The target is a YwbE family protein, possibly a single domain of it: MNEGNNRVNIKVGLNVGVVLKHDQRSGKITRGIVKRILTNSSHHPHGIKVELENGQVGRVKEIHFGKTIRNSRN

The starting binder is an antibody Fv, with its heavy (H:) and light (L:) chains each numbered sequentially: VH: EVQLLESGGGLVQPGGSLRLSCAASGFTEKPIEDSWVRQAPGKGLEWVSAITGNEGDAYYADSVKGRFTISRDNSKNTLYLQMNSLRDEDTAVYYCAKKTYPEPFTPRIDWGQGTLVTVSS VL: DIQMTQSPSSLSASVGDRVTITCQASQDIDDDLNWYQQRPGKAPKLLIFEATSLETGVPSRFSGSGSGTDFTFTISSLQPEDIATYYCQQDWLYPETFGQGTKLEIK

The two are predicted to dock like this:
Amino acid sequence: MNEGNNRVNIKVGLNVGVVLKHDQRSGKITRGIVKRILTNSSHHPHGIKVELENGQVGRVKEIHFGKTIRNSRN
Amino acid sequence: EVQLLESGGGLVQPGGSLRLSCAASGFTEKPIEDSWVRQAPGKGLEWVSAITGNEGDAYYADSVKGRFTISRDNSKNTLYLQMNSLRDEDTAVYYCAKKTYPEPFTPRIDWGQGTLVTVSS
Amino acid sequence: DIQMTQSPSSLSASVGDRVTITCQASQDIDDDLNWYQQRPGKAPKLLIFEATSLETGVPSRFSGSGSGTDFTFTISSLQPEDIATYYCQQDWLYPETFGQGTKLEIK
């Protein structure tokens, strides 16, 4: 449902999938660790904007609650 | 106090090359995005290029793709624009701009004062 | 690429007037729209980000509204120092295109 649209679902250090500005047309998901949350509002229809630890910025589309990314070396 | 100073502009013949520099000081965090924006004499602003992320992912306007290369040297706090195969339509004042979030949720965009590039015979 | 169309291209107004400038995006850009002021001979200055939010230090007579494709920039009471060219810019995707600008003059 709209997990990435609600800021309450997103915390620093969380594993997320985002759509980067470059990928807005394709919808390609880039995975990373939230470094900081950039959207102030509690809800955004296209996803809460975050900065990832690799320095890229995107809107959250996937959240990996309760599903640990384990042993992924990619 | 944040300061951005562009340099490297000048007069060049069509087909020539120039390298622009944007020296930065006073930033307390790494910018999330560094950009070049140009303005032809008497014309509007045109986005040229940006570089983002720790790895330095670069993006370009179609009008400059293949001819211009954006890069940065973090040890010198300097952003570059290498411009090759210059054309008359590249004549413009070139600005650098840097985006940060020094306060929560509020972007700040700092601009240099520009450097003029003139491409003519 | 997203085209940004500003209206009008130029206008003249008197000190104290309410000034309105519009910007239309060729596709939905949500609220990812910036407004810039560029005074003659100077670099652009960010006034409004995310369509409606005032940048730090910008006077409250400046405001923005809209989302999606239709955006409005307003100066509630024009001052002599507001003579400038104003630009909208989308930052939804690359290239981060600008409108063609609106040149504002005092009558």

All structures and binding changes described here are computed for each variant, not measured.

The first round tries L:D31Y, and predicted binding under this substitution is impaired. The aspartate, in CDR-L1, lies at the fringe of target H44 and R59 (target residues carry no chain prefix). Tyrosine only brushes H44, although neighbouring L:D30 picks up a salt bridge to R59. A likely reading is that the loop gives up a negative charge near an arginine, while the new ring finds little to rest against. The starting design remains the baseline.

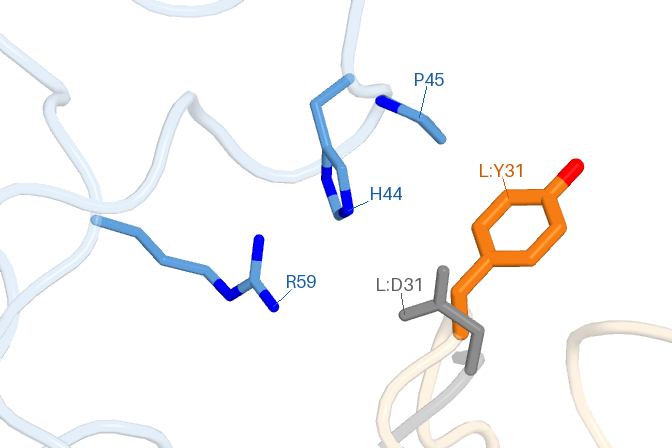
L:D31Y near target H44, P45 and R59, with the old side chain in gray, the new one in orange and target residues in blue. Throughout, dashed lines are the polar contacts of just the one model drawn; some don't hold up in repeat predictions, and the text doesn't count them.

When L:D28E is introduced into the baseline, modelled binding is essentially unchanged. This CDR-L1 aspartate only grazes target H46, and the longer glutamate finds no lasting partner. The hydrogen bond from L:D30 to H44 also disappears, at no evident cost. Position 28 seems peripheral, and the substitution is not kept.

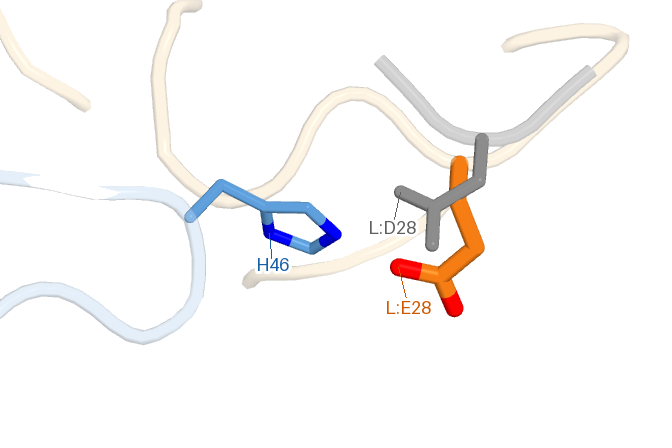
L:D28E beside target H46.

The predicted effect of L:W92Y on binding is neutral. In CDR-L3, the tryptophan lies against target Q24 and H46 and hydrogen bonds to Q24 through its backbone. Tyrosine preserves the Q24 contacts but gives up H46, and L:D30 again loses its bond to H44. The smaller aromatic ring appears to do enough of the job, but the baseline stays as it is.

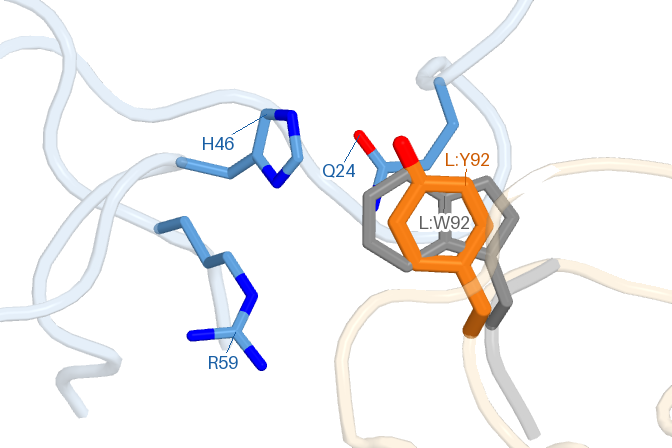
L:W92Y with target Q24, H46 and R59.

If we introduce H:Y101A, we see much looser predicted binding. The tyrosine in CDR-H3 rests on target L38, and its backbone hydrogen bonds to R36. The alanine variant cannot be placed reliably on the target, so there are no new contacts to compare. A methyl group cannot cover a leucine as an aromatic ring does, which suggests that an important hydrophobic anchor has been removed. The tyrosine stays.

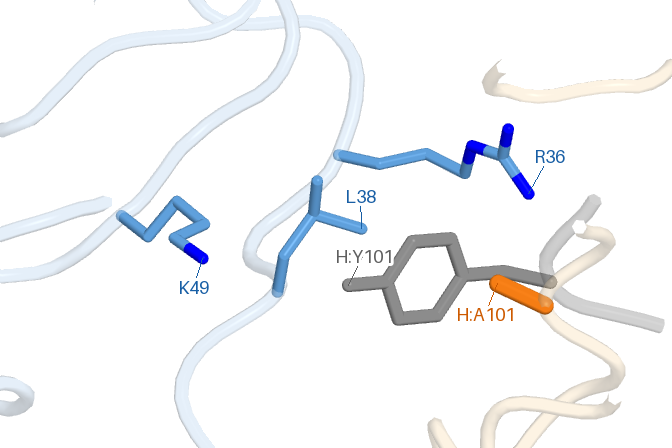
H:Y101A with target R36, L38 and K49.

Next comes L:L93E, which improves predicted affinity for the target. The CDR-L3 leucine sits against target Q24 and R25. Glutamate keeps that packing and adds a salt bridge to R25. The gain plausibly comes from its dual character: the methylene groups still offer a surface to lean on, while the carboxylate answers the arginine's charge. This design becomes the baseline.

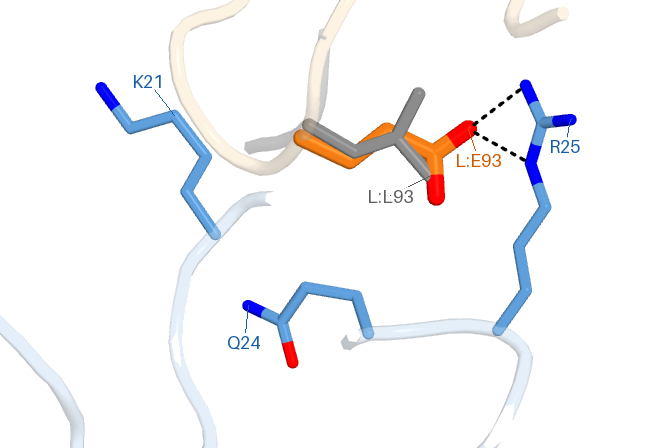
L:L93E among target K21, Q24 and R25.

With L:D91N, the binder is expected to grip the target less well. Aspartate and asparagine at this CDR-L3 position make the same backbone hydrogen bond to target K21, so the contacts do not explain the decline. One possibility is electrostatic, since an acid can attract a nearby lysine without forming a direct salt bridge, and the amide lacks that charge. The substitution is dropped.

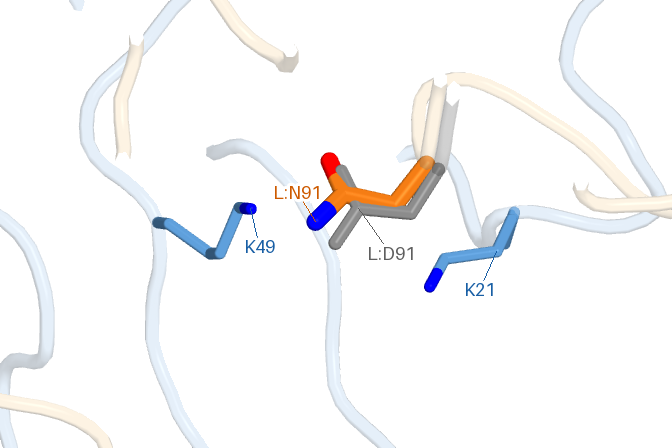
L:D91N near target K21 and K49.

L:W92Y returns, now with L:E93 next door, and computed binding is preserved. As before, tyrosine retains the backbone hydrogen bond and packing at target Q24 while losing the tryptophan's contact with H46. The new neighbour does not seem to alter the choice between these rings, and the baseline keeps tryptophan.

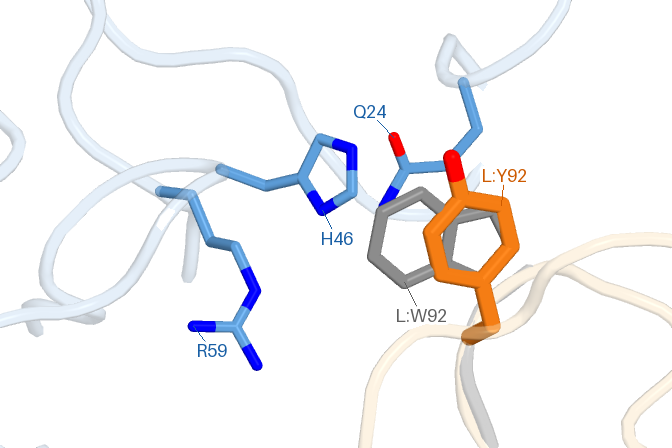
L:W92Y in the L:E93 background, with target Q24, H46 and R59.

When H:G53S is introduced, predicted binding is greatly weakened. The CDR-H2 glycine makes only glancing contact with target N54, G55 and Q56, and serine has no stable contact at all. The larger change is next door, where H:N54 loses its hydrogen bonds to the backbone of target E53 and N54 and shifts its packing from N54 to Q56. H:K99 also ends up near the like-charged target K49. Glycine's small size or backbone freedom probably lets this loop seat properly, and it is retained.

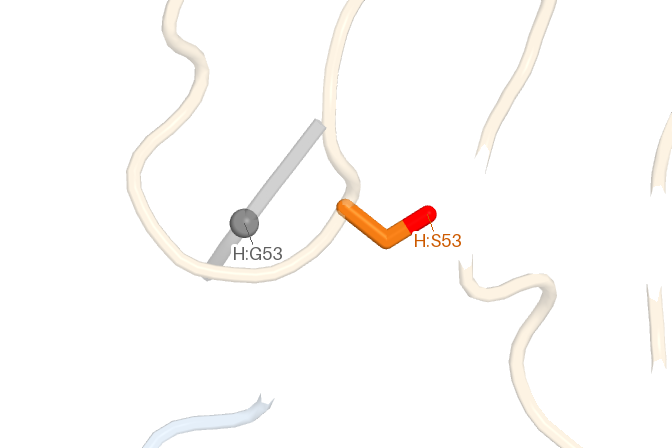
H:G53S, with the old binder laid onto the new pose and no target residue near enough to draw.

The modelled effect of H:Y59W is strongly negative. This CDR-H2 tyrosine lies against target H22 and hydrogen bonds to it, whereas tryptophan keeps only the packing. The light chain suffers too: L:D1 loses a salt bridge to R25, L:E93 its packing against R25, and L:E96 its packing against K21. Such scattered losses suggest that the bulkier ring disturbs the fit of the surrounding interface. The baseline is unchanged.

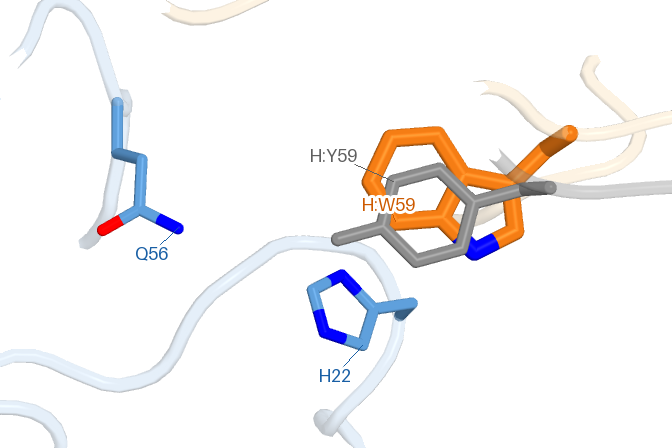
H:Y59W with target H22 and Q56.

If we introduce H:F105P, the prediction is tighter binding. The CDR-H3 phenylalanine spreads across target I37, L38, T39 and N40. Proline confines its packing to L38 but makes a backbone hydrogen bond to N40. Elsewhere, H:E103 gains a salt bridge to R36, and L:W92 comes away from H46. Because proline restricts the backbone, it may hold the loop in a shape that suits these polar contacts, outweighing the lost surface. It is carried into the baseline.

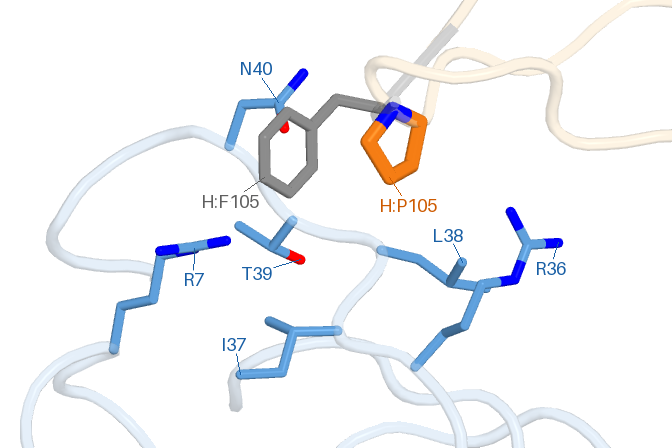
H:F105P with target R7, R36, I37, L38, T39 and N40.

The next substitution, H:N54I, sharply weakens predicted affinity. The CDR-H2 asparagine nestles against target N54 and hydrogen bonds to the backbone of E53 and N54. Isoleucine, with no polar side-chain atoms, instead lies on G55 and Q56. In the shifted pose, H:T52 and H:D57 lose their bonds to Q56, and H:Y59 its bond to H22. New links from H:E55 to Q56, and from H:Y101 and L:E50 to K49, do not compensate. The asparagine appears to hold the loop in register, and it stays.

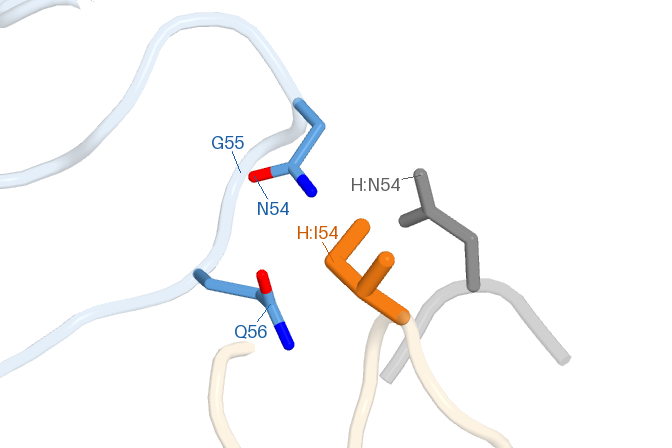
H:N54I with target N54, G55 and Q56, the old binder laid onto the new pose.

With H:P105S, the modelled grip on the target is worse. Locally serine looks well connected: in place of proline's contacts, it forms a main-chain hydrogen bond with target L38, touches T39 and N40, and hydrogen bonds to N40. However, the salt bridge from H:E103 to R36 is lost, as is a bond from L:D31 to H44. Since proline outperforms both a large hydrophobic residue and a small polar one, loop shape may matter most here. Proline is kept.

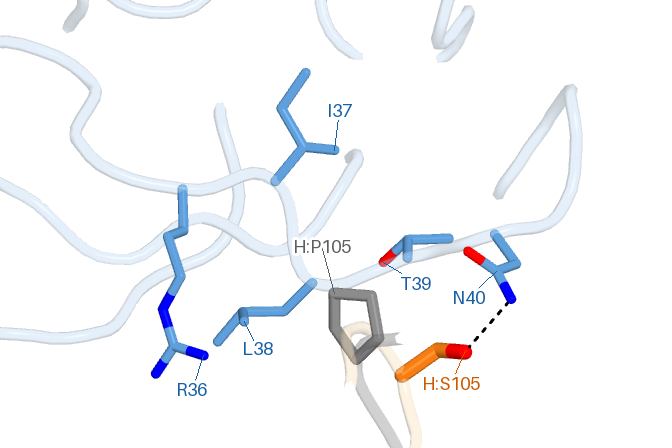
H:P105S along target R36, I37, L38, T39 and N40.

Predicted binding under H:I32R is impaired. The CDR-H1 isoleucine makes a simple hydrophobic contact with target V57. Arginine still touches V57 and reaches E51 to form a salt bridge, but it also brings positive charge close to R36. Meanwhile H:K99 approaches K49, and L:D91 loses its backbone bond to K21. Repulsion may outweigh the new bridge and some added packing by H:Y101 and H:P105. The baseline retains isoleucine.

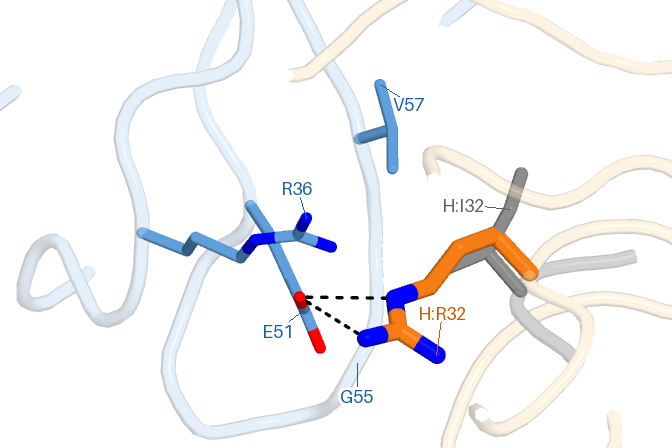
H:I32R with target R36, E51, G55 and V57.

When H:Y59A enters the baseline, computed binding is left much as it was. Alanine gives up the tyrosine's hydrogen bond and packing at target H22 and hardly reaches that residue, while L:W92 regains contact with H46. Set beside the tryptophan result, this suggests that the site tolerates an empty space far better than extra bulk. With no gain, the substitution is not adopted.

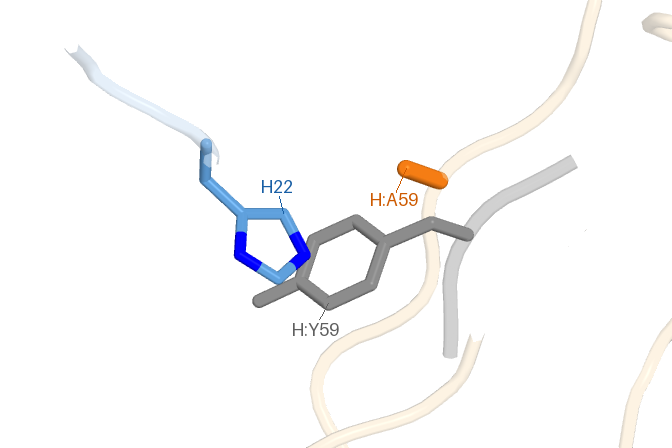
H:Y59A beside target H22.

The predicted effect of the pair L:D30E/L:W92Y is positive. In CDR-L1, glutamate stays against target H46 but lacks the aspartate's hydrogen bond to it. In CDR-L3, tyrosine keeps the existing contacts with Q24 and adds a side-chain hydrogen bond. Further away, L:E50 forms salt bridges with K49 and R59, although H:K99 nears K49 and L:D91 loses its bond to K21.

The new polar contacts may account for the gain, but neither substitution can take the credit alone. L:W92Y was neutral on earlier baselines, and L:D30E has not been tried by itself. The pair goes forward as the new baseline.

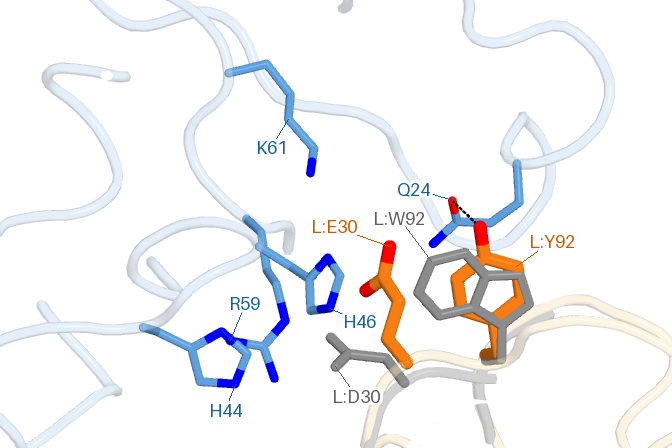
L:D30E/L:W92Y with target Q24, H44, H46, R59 and K61.

If we introduce H:Y101F, predicted binding holds steady. Phenylalanine reproduces the tyrosine's packing against target L38 and its backbone bond to R36. H:P105 gains some contact with N40, and L:D91 recovers its bond to K21. Taken with the large loss for alanine, this points to the ring as the useful part and the hydroxyl as dispensable. The baseline keeps tyrosine.

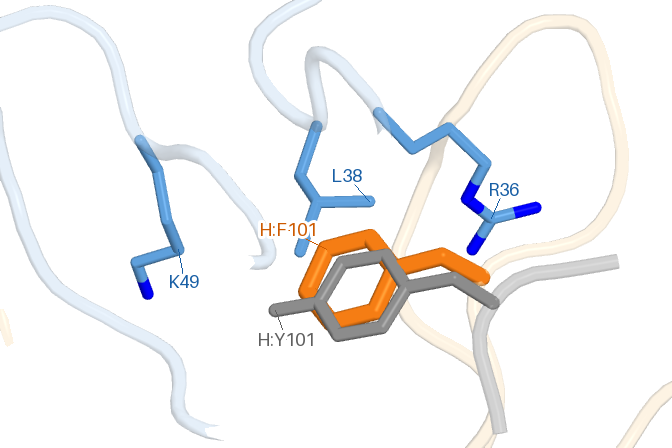
H:Y101F with target R36, L38 and K49.

H:E33M, in turn, greatly weakens expected affinity. The CDR-H1 glutamate forms a salt bridge with target K21, which the uncharged methionine only skims. L:D91 regains its backbone bond to that lysine, but CDR-H2 loosens: H:T52 loses its bond to Q56, and H:N54 its bonds to the target backbone. The charge pair seems to help position the heavy chain as well as attract K21. Glutamate stays.

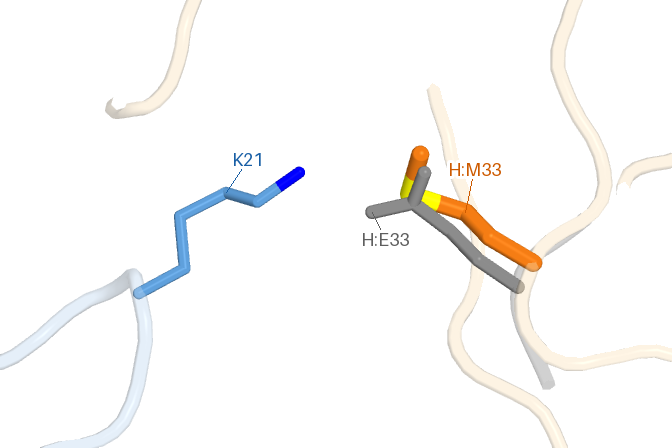
H:E33M beside target K21.

With L:E50L, the binder is predicted to hold the target less firmly. The CDR-L2 glutamate bridges to target K49 and R59, whereas leucine makes only faint contact with R59. H:T52 also loses its bond to Q56, while L:D91 recovers its bond to K21. A hydrocarbon side chain probably leaves this basic patch less well compensated, and the substitution is discarded.

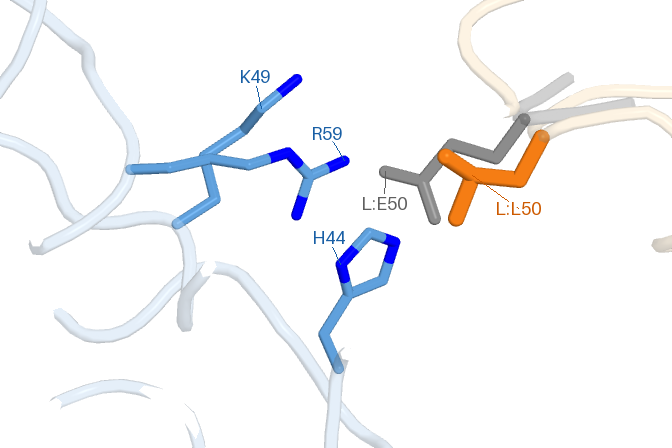
L:E50L with target H44, K49 and R59.

The best design overall carries H:F105P/L:D30E/L:W92Y/L:L93E, has a confidently modelled interface, and is predicted to bind far better than the starting Fv: VH: EVQLLESGGGLVQPGGSLRLSCAASGFTEKPIEDSWVRQAPGKGLEWVSAITGNEGDAYYADSVKGRFTISRDNSKNTLYLQMNSLRDEDTAVYYCAKKTYPEPPTPRIDWGQGTLVTVSS VL: DIQMTQSPSSLSASVGDRVTITCQASQDIEDDLNWYQQRPGKAPKLLIFEATSLETGVPSRFSGSGSGTDFTFTISSLQPEDIATYYCQQDYEYPETFGQGTKLEIK

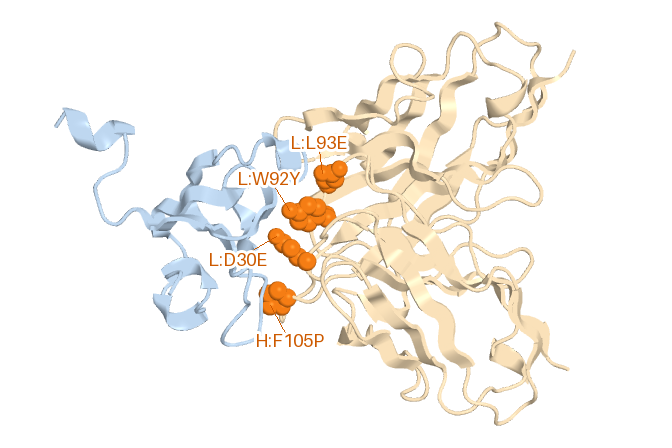
The whole final complex, with the target in pale blue, the binder in pale orange and the side chains that differ from the start as orange spheres.

Against this target, the predictions favor acidic side chains facing its lysines and arginines. H:E33 and L:E96 meet K21, with aspartate preferred over asparagine at nearby L:91. L:E93 and L:D1 meet R25, while H:E29 and H:E103 meet R36. L:D31, L:D32 and L:E50 gather around R59, with L:E50 also reaching K49.

Among these charges, the predictions favor an aromatic ring at H:101 over target L38, proline at H:105, and isoleucine over arginine at H:32 against V57. In CDR-H2 they favor glycine at H:53, followed by an asparagine at H:54 that can bond to the target backbone. L:E30 and L:Y92 are favored as a pair beside H46 and Q24.

They argue against neutralizing the interface acids, placing positive charge near R36, removing the ring at H:101, disturbing the glycine and asparagine of CDR-H2, or enlarging H:59 to tryptophan. There is more freedom to exchange acids at L:28, shrink H:59 or drop the hydroxyl at H:101, each of which leaves predicted binding about the same.